Mutations of a minibinder directed at a phage XkdN-like protein

The starting design was a 63-residue minibinder that laid its second helix against a largely helical site on its target, a phage XkdN-like protein from Erysipelotrichales. All structures and effects described here are predictions from a structural model, plausible but not verified by experiment.

Target sequence: MEKDKKTTLEIFKAKASAALKRKKSFVTFTMSFPSFAQDEDGEPLKIKFRTLSDAEINDCVGYESDDPNGADKYAIYLSAVEPSLKDLGQEMKEAGEIVMPMEIMDMFERHEITEAAMLIMEKSGVISKNKVTIVDKGIENLKN

Starting design: GLTRLERLEQERERTARDLEAAIREARENPGDEQGAAVKIWALGVQLRYVEYKIAAERRREAQ

Modelled complex:
Amino acid sequence: MEKDKKTTLEIFKAKASAALKRKKSFVTFTMSFPSFAQDEDGEPLKIKFRTLSDAEINDCVGYESDDPNGADKYAIYLSAVEPSLKDLGQEMKEAGEIVMPMEIMDMFERHEITEAAMLIMEKSGVISKNKVTIVDKGIENLKN
Amino acid sequence: GLTRLERLEQERERTARDLEAAIREARENPGDEQGAAVKIWALGVQLRYVEYKIAAERRREAQ
């Protein structure tokens, strides 16, 4: 018996509320960079990243750089949390090893920059493998 | 069917067309600058990624 069954609208509202809460949360994930220093076991050191907010994505597209990969580099630089590449870049600048903190991104290979930026964009919801699909494909045939 | 290289080239061509269309759309509809910039950036990253995979595949086939 279907007494007290929720309406379709109430079901959508509940799912929308849960989805909105998920989008407000940062997700963390780990990536390895083969050109980055290896640990004592010979494996590349892992860097923990977080997802970027929509505002931070907008900052990436607005990042001014002569480098054609500047936005990609900035996304990685901003997203890294363990170690924080921003903090490490500032430390290296203060130690006189680099001039601008963003120069720390020069330690990565070009393909690593592209691959990592793509993963960050996927995790942050900018790129999606899930497609919106057409489900009413046969309706016009039925009206004949 | 298609070889791996041929599939990658088709993906590159599709991504390049989508990027070109996004740039044209942004010029024709300047009221959504931010959305257009994000879309262009995302397509640019995808294009660079597939171009890297094509270059890697060509090196593998030359060995």
């Amino acid at each position: 018996m279907e007494k007290d069954k929720k309406t379709t609208l109430e079901i959508f509202k509940a799912k929308a509320s849960a989805a909105l809460k998920r989008k407000k949360s940062f997700v963390t994930f780990t990536m390895s960079f083969p050109s980055f220093a290896q640990d004592e076991d010979g494996e590349p050191l892992k860097i923990k990243f977080r997802t970027l907010s929509d505002a931070e994505i907008n900052d990436c597209v607005g990042y001014e750089s002569d480098d054609p990969n500047g936005a990609d580099k900035y996304a990685i630089y901003l997203s890294a949390v363990e170690p924080s590449l921003k903090d490490l870049g500032q430390e290296m600048k203060e130690a006189g090893e680099i001039v601008m903190p963003m120069e720390i991104m020069d330690m990565f290979e070009r393909h690593e920059i592209t691959e990592a930026a793509m993963l960050i964009m996927e995790k942050s919801g900018v790129i999606s493998k899930n497609k919106v699909t057409i489900v009413d494909k046969g309706i016009e045939n039925l009206k004949n | 069917g298609l070889t791996r290289l041929e599939r990658l080239e088709q993906e590159r061509e599709r991504t390049a067309r989508d990027l070109e269309a996004a740039i044209r759309e942004a010029r024709e509809n300047p009221g959504d600058e931010q959305g257009a910039a994000v879309k262009i950036w995302a397509l640019g990253v995808q294009l660079r990624y597939v171009e890297y995979k094509i270059a890697a595949e060509r090196r593998r086939e030359a060995q």

At the centre of the interface, binder Trp41 sat among target Ile57, Cys60, Val61, Ala71, Ala75 and Met121 and hydrogen-bonded to Asp72. The binder's Val38, Ala42, Val45, Gln46, Tyr49 and Tyr52 extended the packing, while its Gln34 and Arg48 supplied polar contacts. Each variant was made from the best binder so far, the working design, and compared with it.

A37I/V38K changed Ala37, which grazed target Val61, and Val38, which rested against target Ile57 and Val61. With these mutations, the binder was predicted to grip the target far worse. No reliable bound pose emerged. A charge on that hydrophobic patch may have been costly, although the two mutations were not separated.

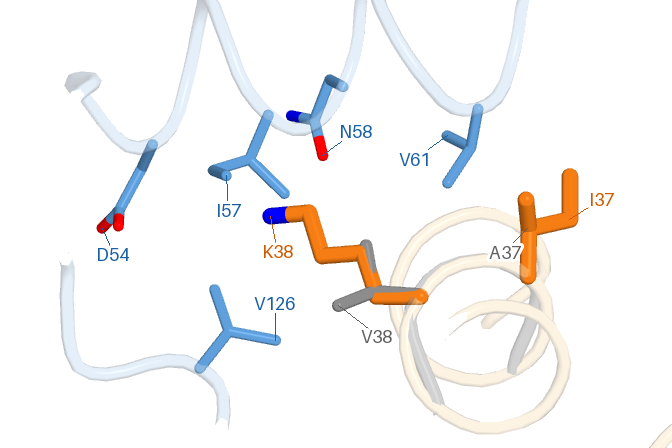
A37I/V38K overlaid on the working design's pose near target Ile57, Asn58 and Val61, with old side chains gray, new ones orange and target residues blue. Each close-up shows one of several predicted models, with close polar atoms joined by dashes; the discussion ignores those that don't recur across predictions.

Y52N removed the ring that lay against target His111. Its computed effect was to weaken binding greatly. The binder could not be placed with confidence, suggesting that this design depended on the tyrosine's packing or was destabilized by asparagine, a poor helix former.

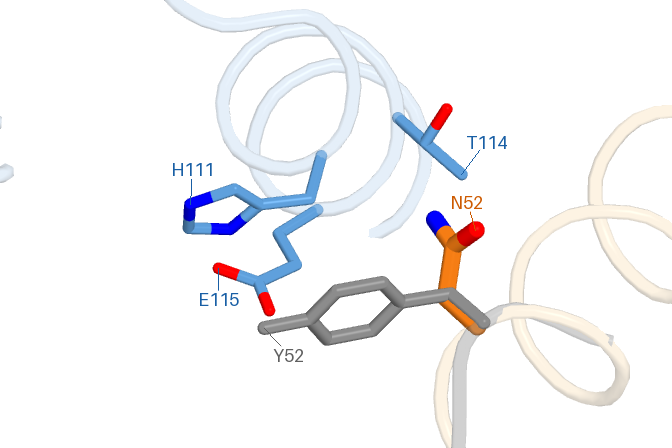
Y52N overlaid on the working design's pose near target His111, Thr114 and Glu115.

E33P/Y52N paired the same mutation with replacement of Glu33, which had no lasting target contact. Introducing both improved predicted binding, and this variant became the working design. Pro33 also made no stable contact, and Asn52 only brushed target His111 and Thr114. Because Y52N alone had fared badly, the proline appeared responsible for the recovery, perhaps by stiffening the start of the second helix.

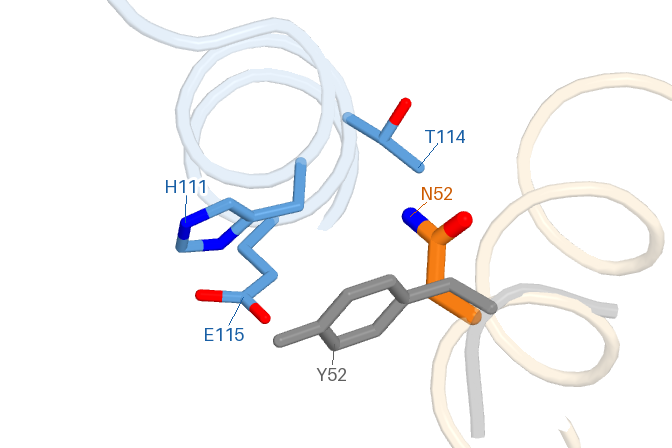
Y52N beside target His111, Thr114 and Glu115.

Q46E/Y49Q altered Gln46, which touched target Ile127, and Tyr49, which lay across target Glu115 and Met118. In the model, this variant seemed to bind far less strongly than the working design. Its pose was uncertain; lost aromatic packing and a new charge beside a hydrophobic residue were both plausible causes.

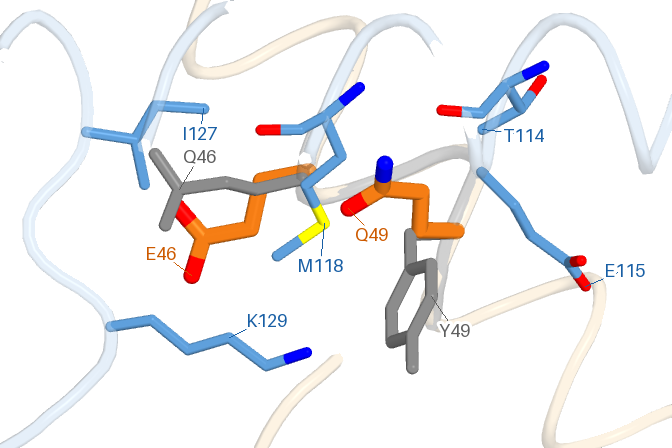
Q46E/Y49Q overlaid on the working design's pose near target Glu115, Met118 and Ile127.

Q46M exchanged the glutamine against target Ile127 for a nonpolar side chain of similar length. With it, the binder's predicted grip was far worse. No dependable pose was obtained, and the earlier contacts did not explain the loss, since methionine ordinarily suits an isoleucine neighbour.

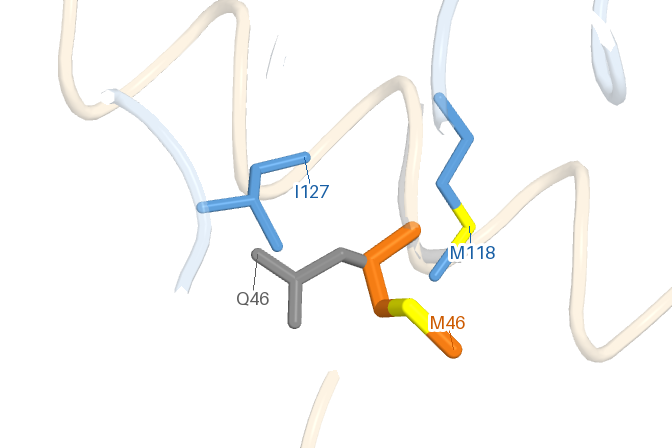
Q46M overlaid on the working design's pose near target Met118 and Ile127.

A42F/R48Y replaced Ala42, next to target Ile127, and Arg48, which hydrogen-bonded to target Asn69 and formed a salt bridge with Asp72. What the pair did to modelled binding was weaken it sharply, leaving no convincing pose. Tyrosine could not preserve the salt bridge, and phenylalanine may have crowded the target loop carrying Ile127.

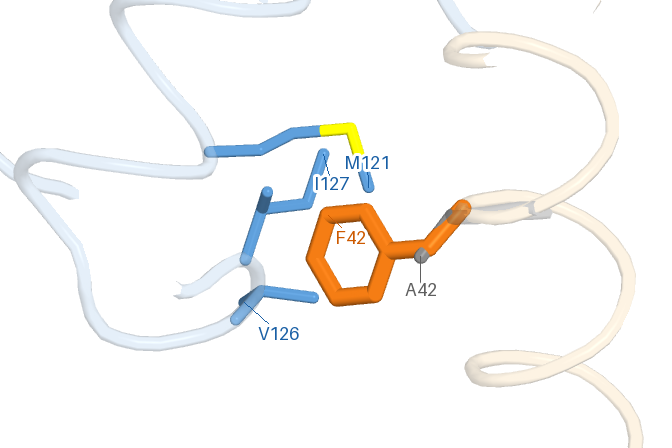
A42F overlaid on the working design's pose near target Met121, Val126 and Ile127.

V45A/Q46A shortened Val45, which met target Met118 and Met121, and Gln46, which met target Ile127. Introducing the alanines brought a steep decline in predicted binding. Ala45 still reached both methionines, while Ala46 touched Met118 instead of Ile127. The smaller side chains probably buried less of this hydrophobic surface.

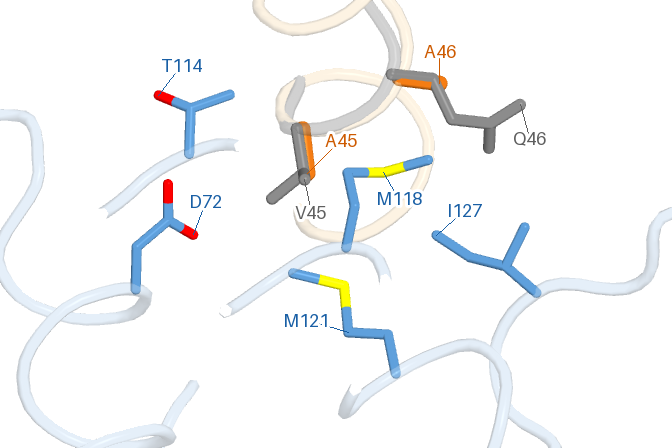
V45A/Q46A beside target Met118, Met121 and Ile127.

W41Y/R48K changed both binder partners of target Asp72, the central tryptophan and the salt-bridging arginine. This variant appeared, by computation, to bind much less strongly than the working design. Its placement was unresolved. Although both exchanges were conservative, tyrosine may have underfilled the pocket, and lysine may not have reproduced arginine's hydrogen bonds.

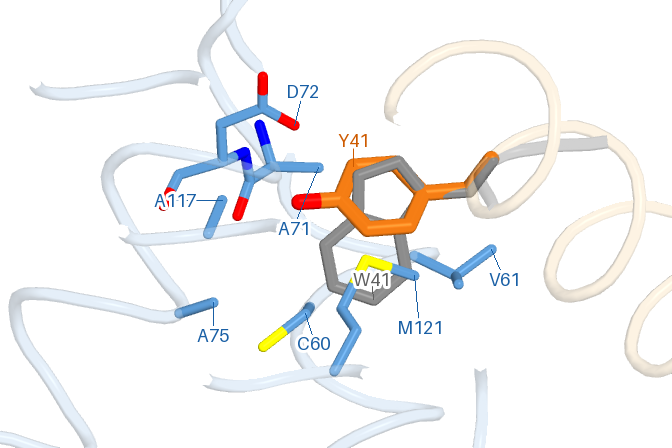
W41Y overlaid on the working design's pose near target Cys60, Val61, Asp72 and Met121.

R14E reversed a charge on the binder's first helix, at a position without sustained target contact. With R14E, the binder was predicted to grip better, and the mutation joined E33P/Y52N in the working design. Glu14 formed no persistent contact either, so any benefit was presumably indirect, through overall charge or the positioning of that helix.

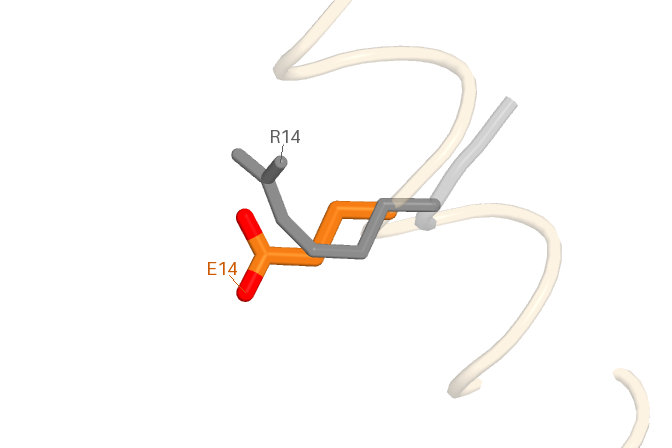
R14E, with no target residue near enough to be drawn.

V45Y/Q46M replaced Val45, against target Met118 and Met121, and Gln46, which now touched target Met118 as well as Ile127. The predicted effect was to weaken binding severely. No pose could be trusted, possibly because tyrosine was too large for the space beside the methionines.

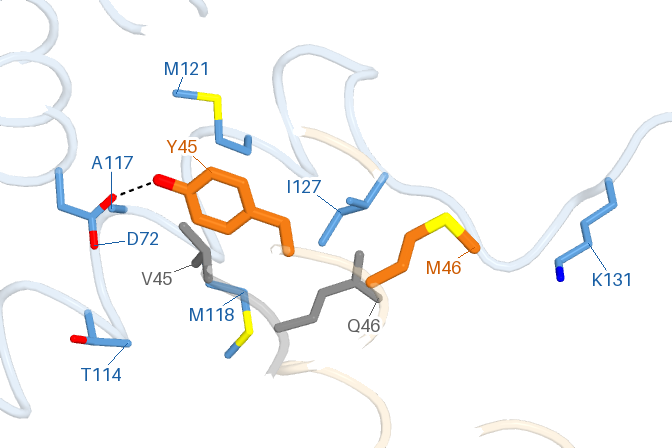
V45Y/Q46M beside target Met118, Met121 and Ile127.

A37Q/V45L enlarged the alanine skimming target Val61 and the valine on target Met118 and Met121. Introducing them gave no clear shift in computed binding, and the working design was kept. Gln37 settled against Val61, and Leu45 reached target Thr114 and Ala117 along with both methionines. A somewhat larger aliphatic residue apparently fitted, but the added contacts brought no net gain.

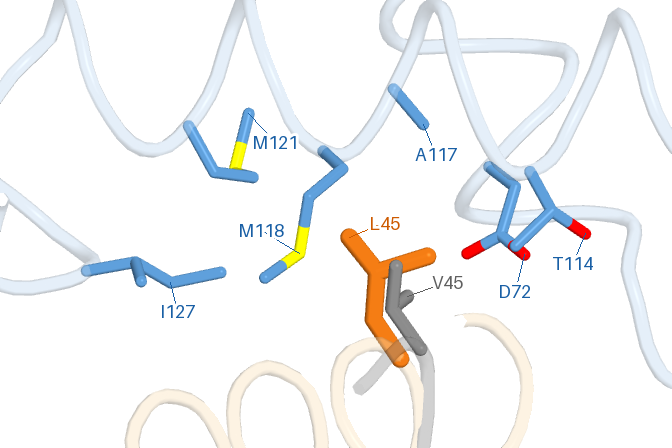
V45L beside target Thr114, Ala117, Met118 and Met121.

V38T/Q46M altered the valine on target Ile57 and Val61 and the glutamine on target Met118 and Ile127. The modelled variant seemed to bind far less strongly than the working design and lacked a well-defined pose. Threonine resembles valine in shape, but its hydroxyl may have been poorly suited to that nonpolar patch.

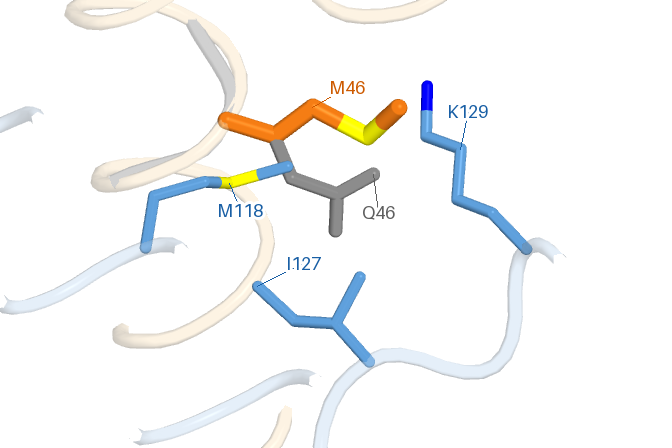
Q46M overlaid on the working design's pose near target Met118, Ile127 and Lys129.

A42M lengthened the alanine facing target Ile127. With methionine there, the binder's modelled grip was worse. Met42 contacted target Met121, Val126 and Ile127, but fitting a long, flexible side chain into this close approach probably cost more than the packing returned.

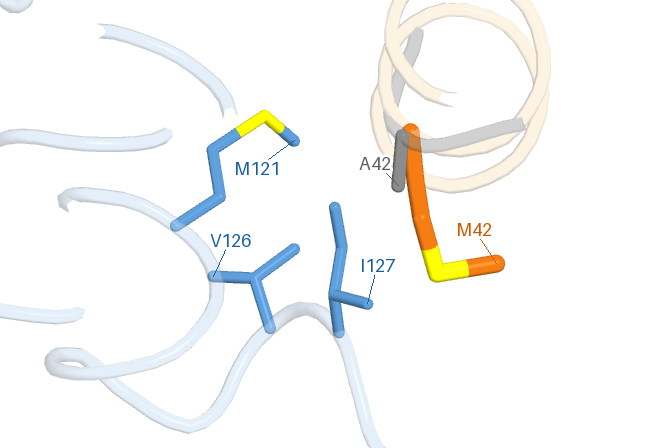
A42M beside target Met121, Val126 and Ile127.

Q46M was then made alone in the design carrying Glu14, replacing the glutamine against target Met118 and Ile127. It left predicted binding about as it was and was not carried forward. Met46 kept both contacts. The contrast with the earlier Q46M variant suggested that R14E had made the binder more tolerant, and the result pointed to V45Y and V38T as the likelier liabilities in their pairings with Q46M.

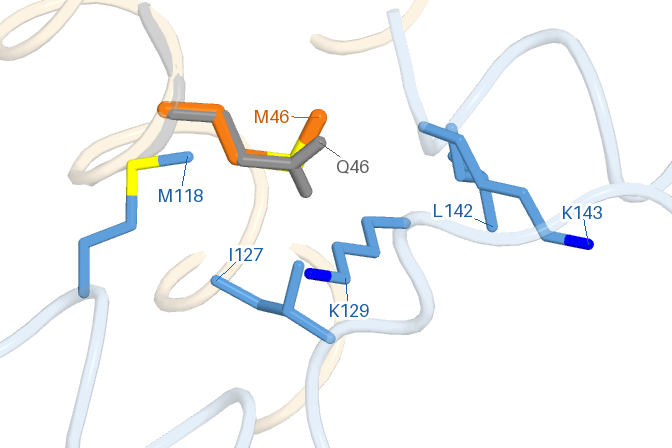
Q46M beside target Met118, Ile127 and Lys129.

A37S/N52R changed two lightly engaged residues, Ala37 near target Val61 and Asn52 near target His111 and Thr114. Introducing the pair produced a large decline in predicted binding. Ser37 still only grazed Val61, whereas Arg52 leaned on His111 and formed a salt bridge with target Glu115. These contacts did not account for the decline, although serine may have destabilized the helix.

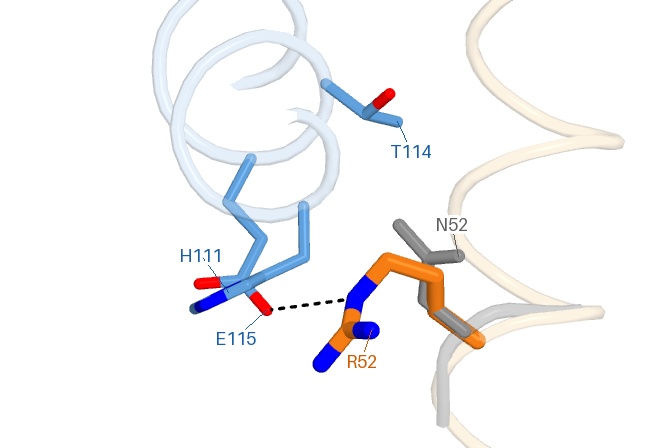
N52R beside target His111, Thr114 and Glu115.

W41L/Y49M removed the rings in the central pocket and over target Glu115 and Met118. This variant was predicted to bind far less strongly than the working design, and its position on the target was uncertain. Leucine could not hydrogen-bond to target Asp72, and both replacements probably offered less packing surface.

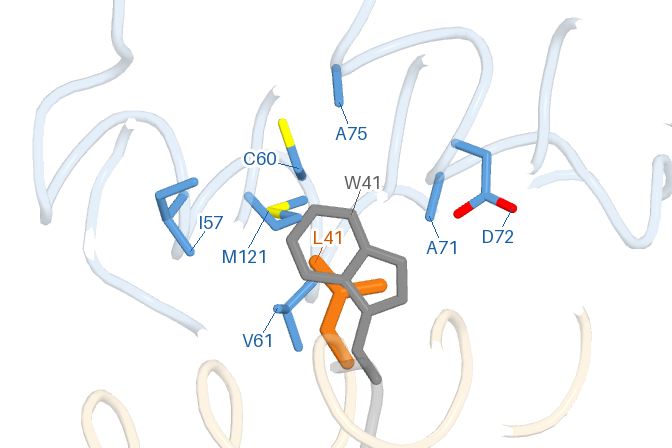
W41L among target Ile57, Val61, Asp72 and Met121.

W41L/Q46W again replaced the pocket tryptophan and put a new one where Gln46 met target Met118 and Ile127. With these mutations, the computed grip was far worse. No credible pose was found, suggesting that a ring at position 46 could not compensate for an underfilled pocket, or was itself obstructive.

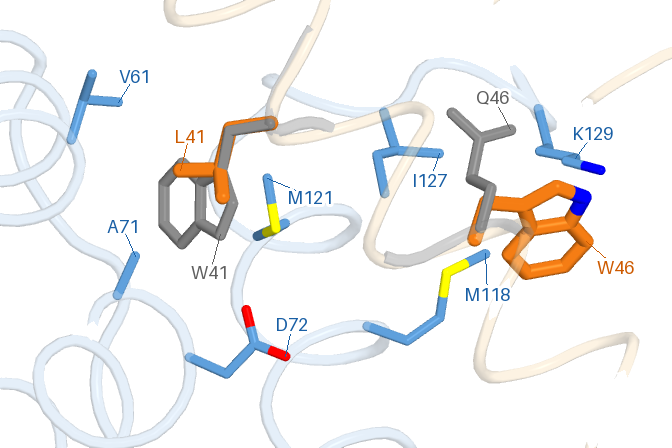
W41L/Q46W overlaid on the working design's pose near target Val61, Asp72, Met118 and Ile127.

The best design overall carried R14E/E33P/Y52N: GLTRLERLEQEREETARDLEAAIREARENPGDPQGAAVKIWALGVQLRYVENKIAAERRREAQ

It was predicted to bind far better than the starting design. Its confidently modelled interface retained the original core and included a salt bridge between binder Glu11 and target Lys129.

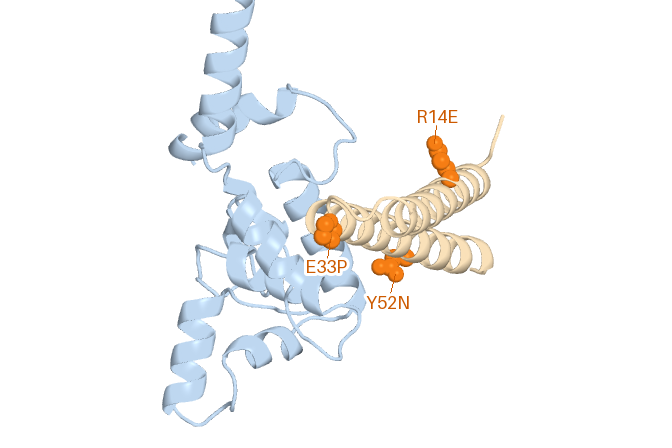
The final complex, with the target pale blue, the binder pale orange and the R14E/E33P/Y52N side chains as orange spheres.

Taken together, the predictions favored a helix presenting Trp41 to the target's hydrophobic pocket and Arg48 to target Asn69 and Asp72. Around these, they favored nonpolar Val38 on target Ile57 and Val61, small Ala42 against Ile127, valine or leucine at position 45 over Met118 and Met121, and aromatic Tyr49 across Glu115 and Met118, although most of these preferences rested on paired mutations. Binder Gln34 hydrogen-bonded to target Asn58 but was never varied, and glutamine was the safest choice at position 46. Away from the contacts, the predictions favored Glu14 and Pro33, the latter tested only alongside Asn52. They argued against polar residues at binder position 38, smaller residues at 41, bulk at 42 and an aromatic ring at 45, and against assuming that extra contacts improve predicted binding.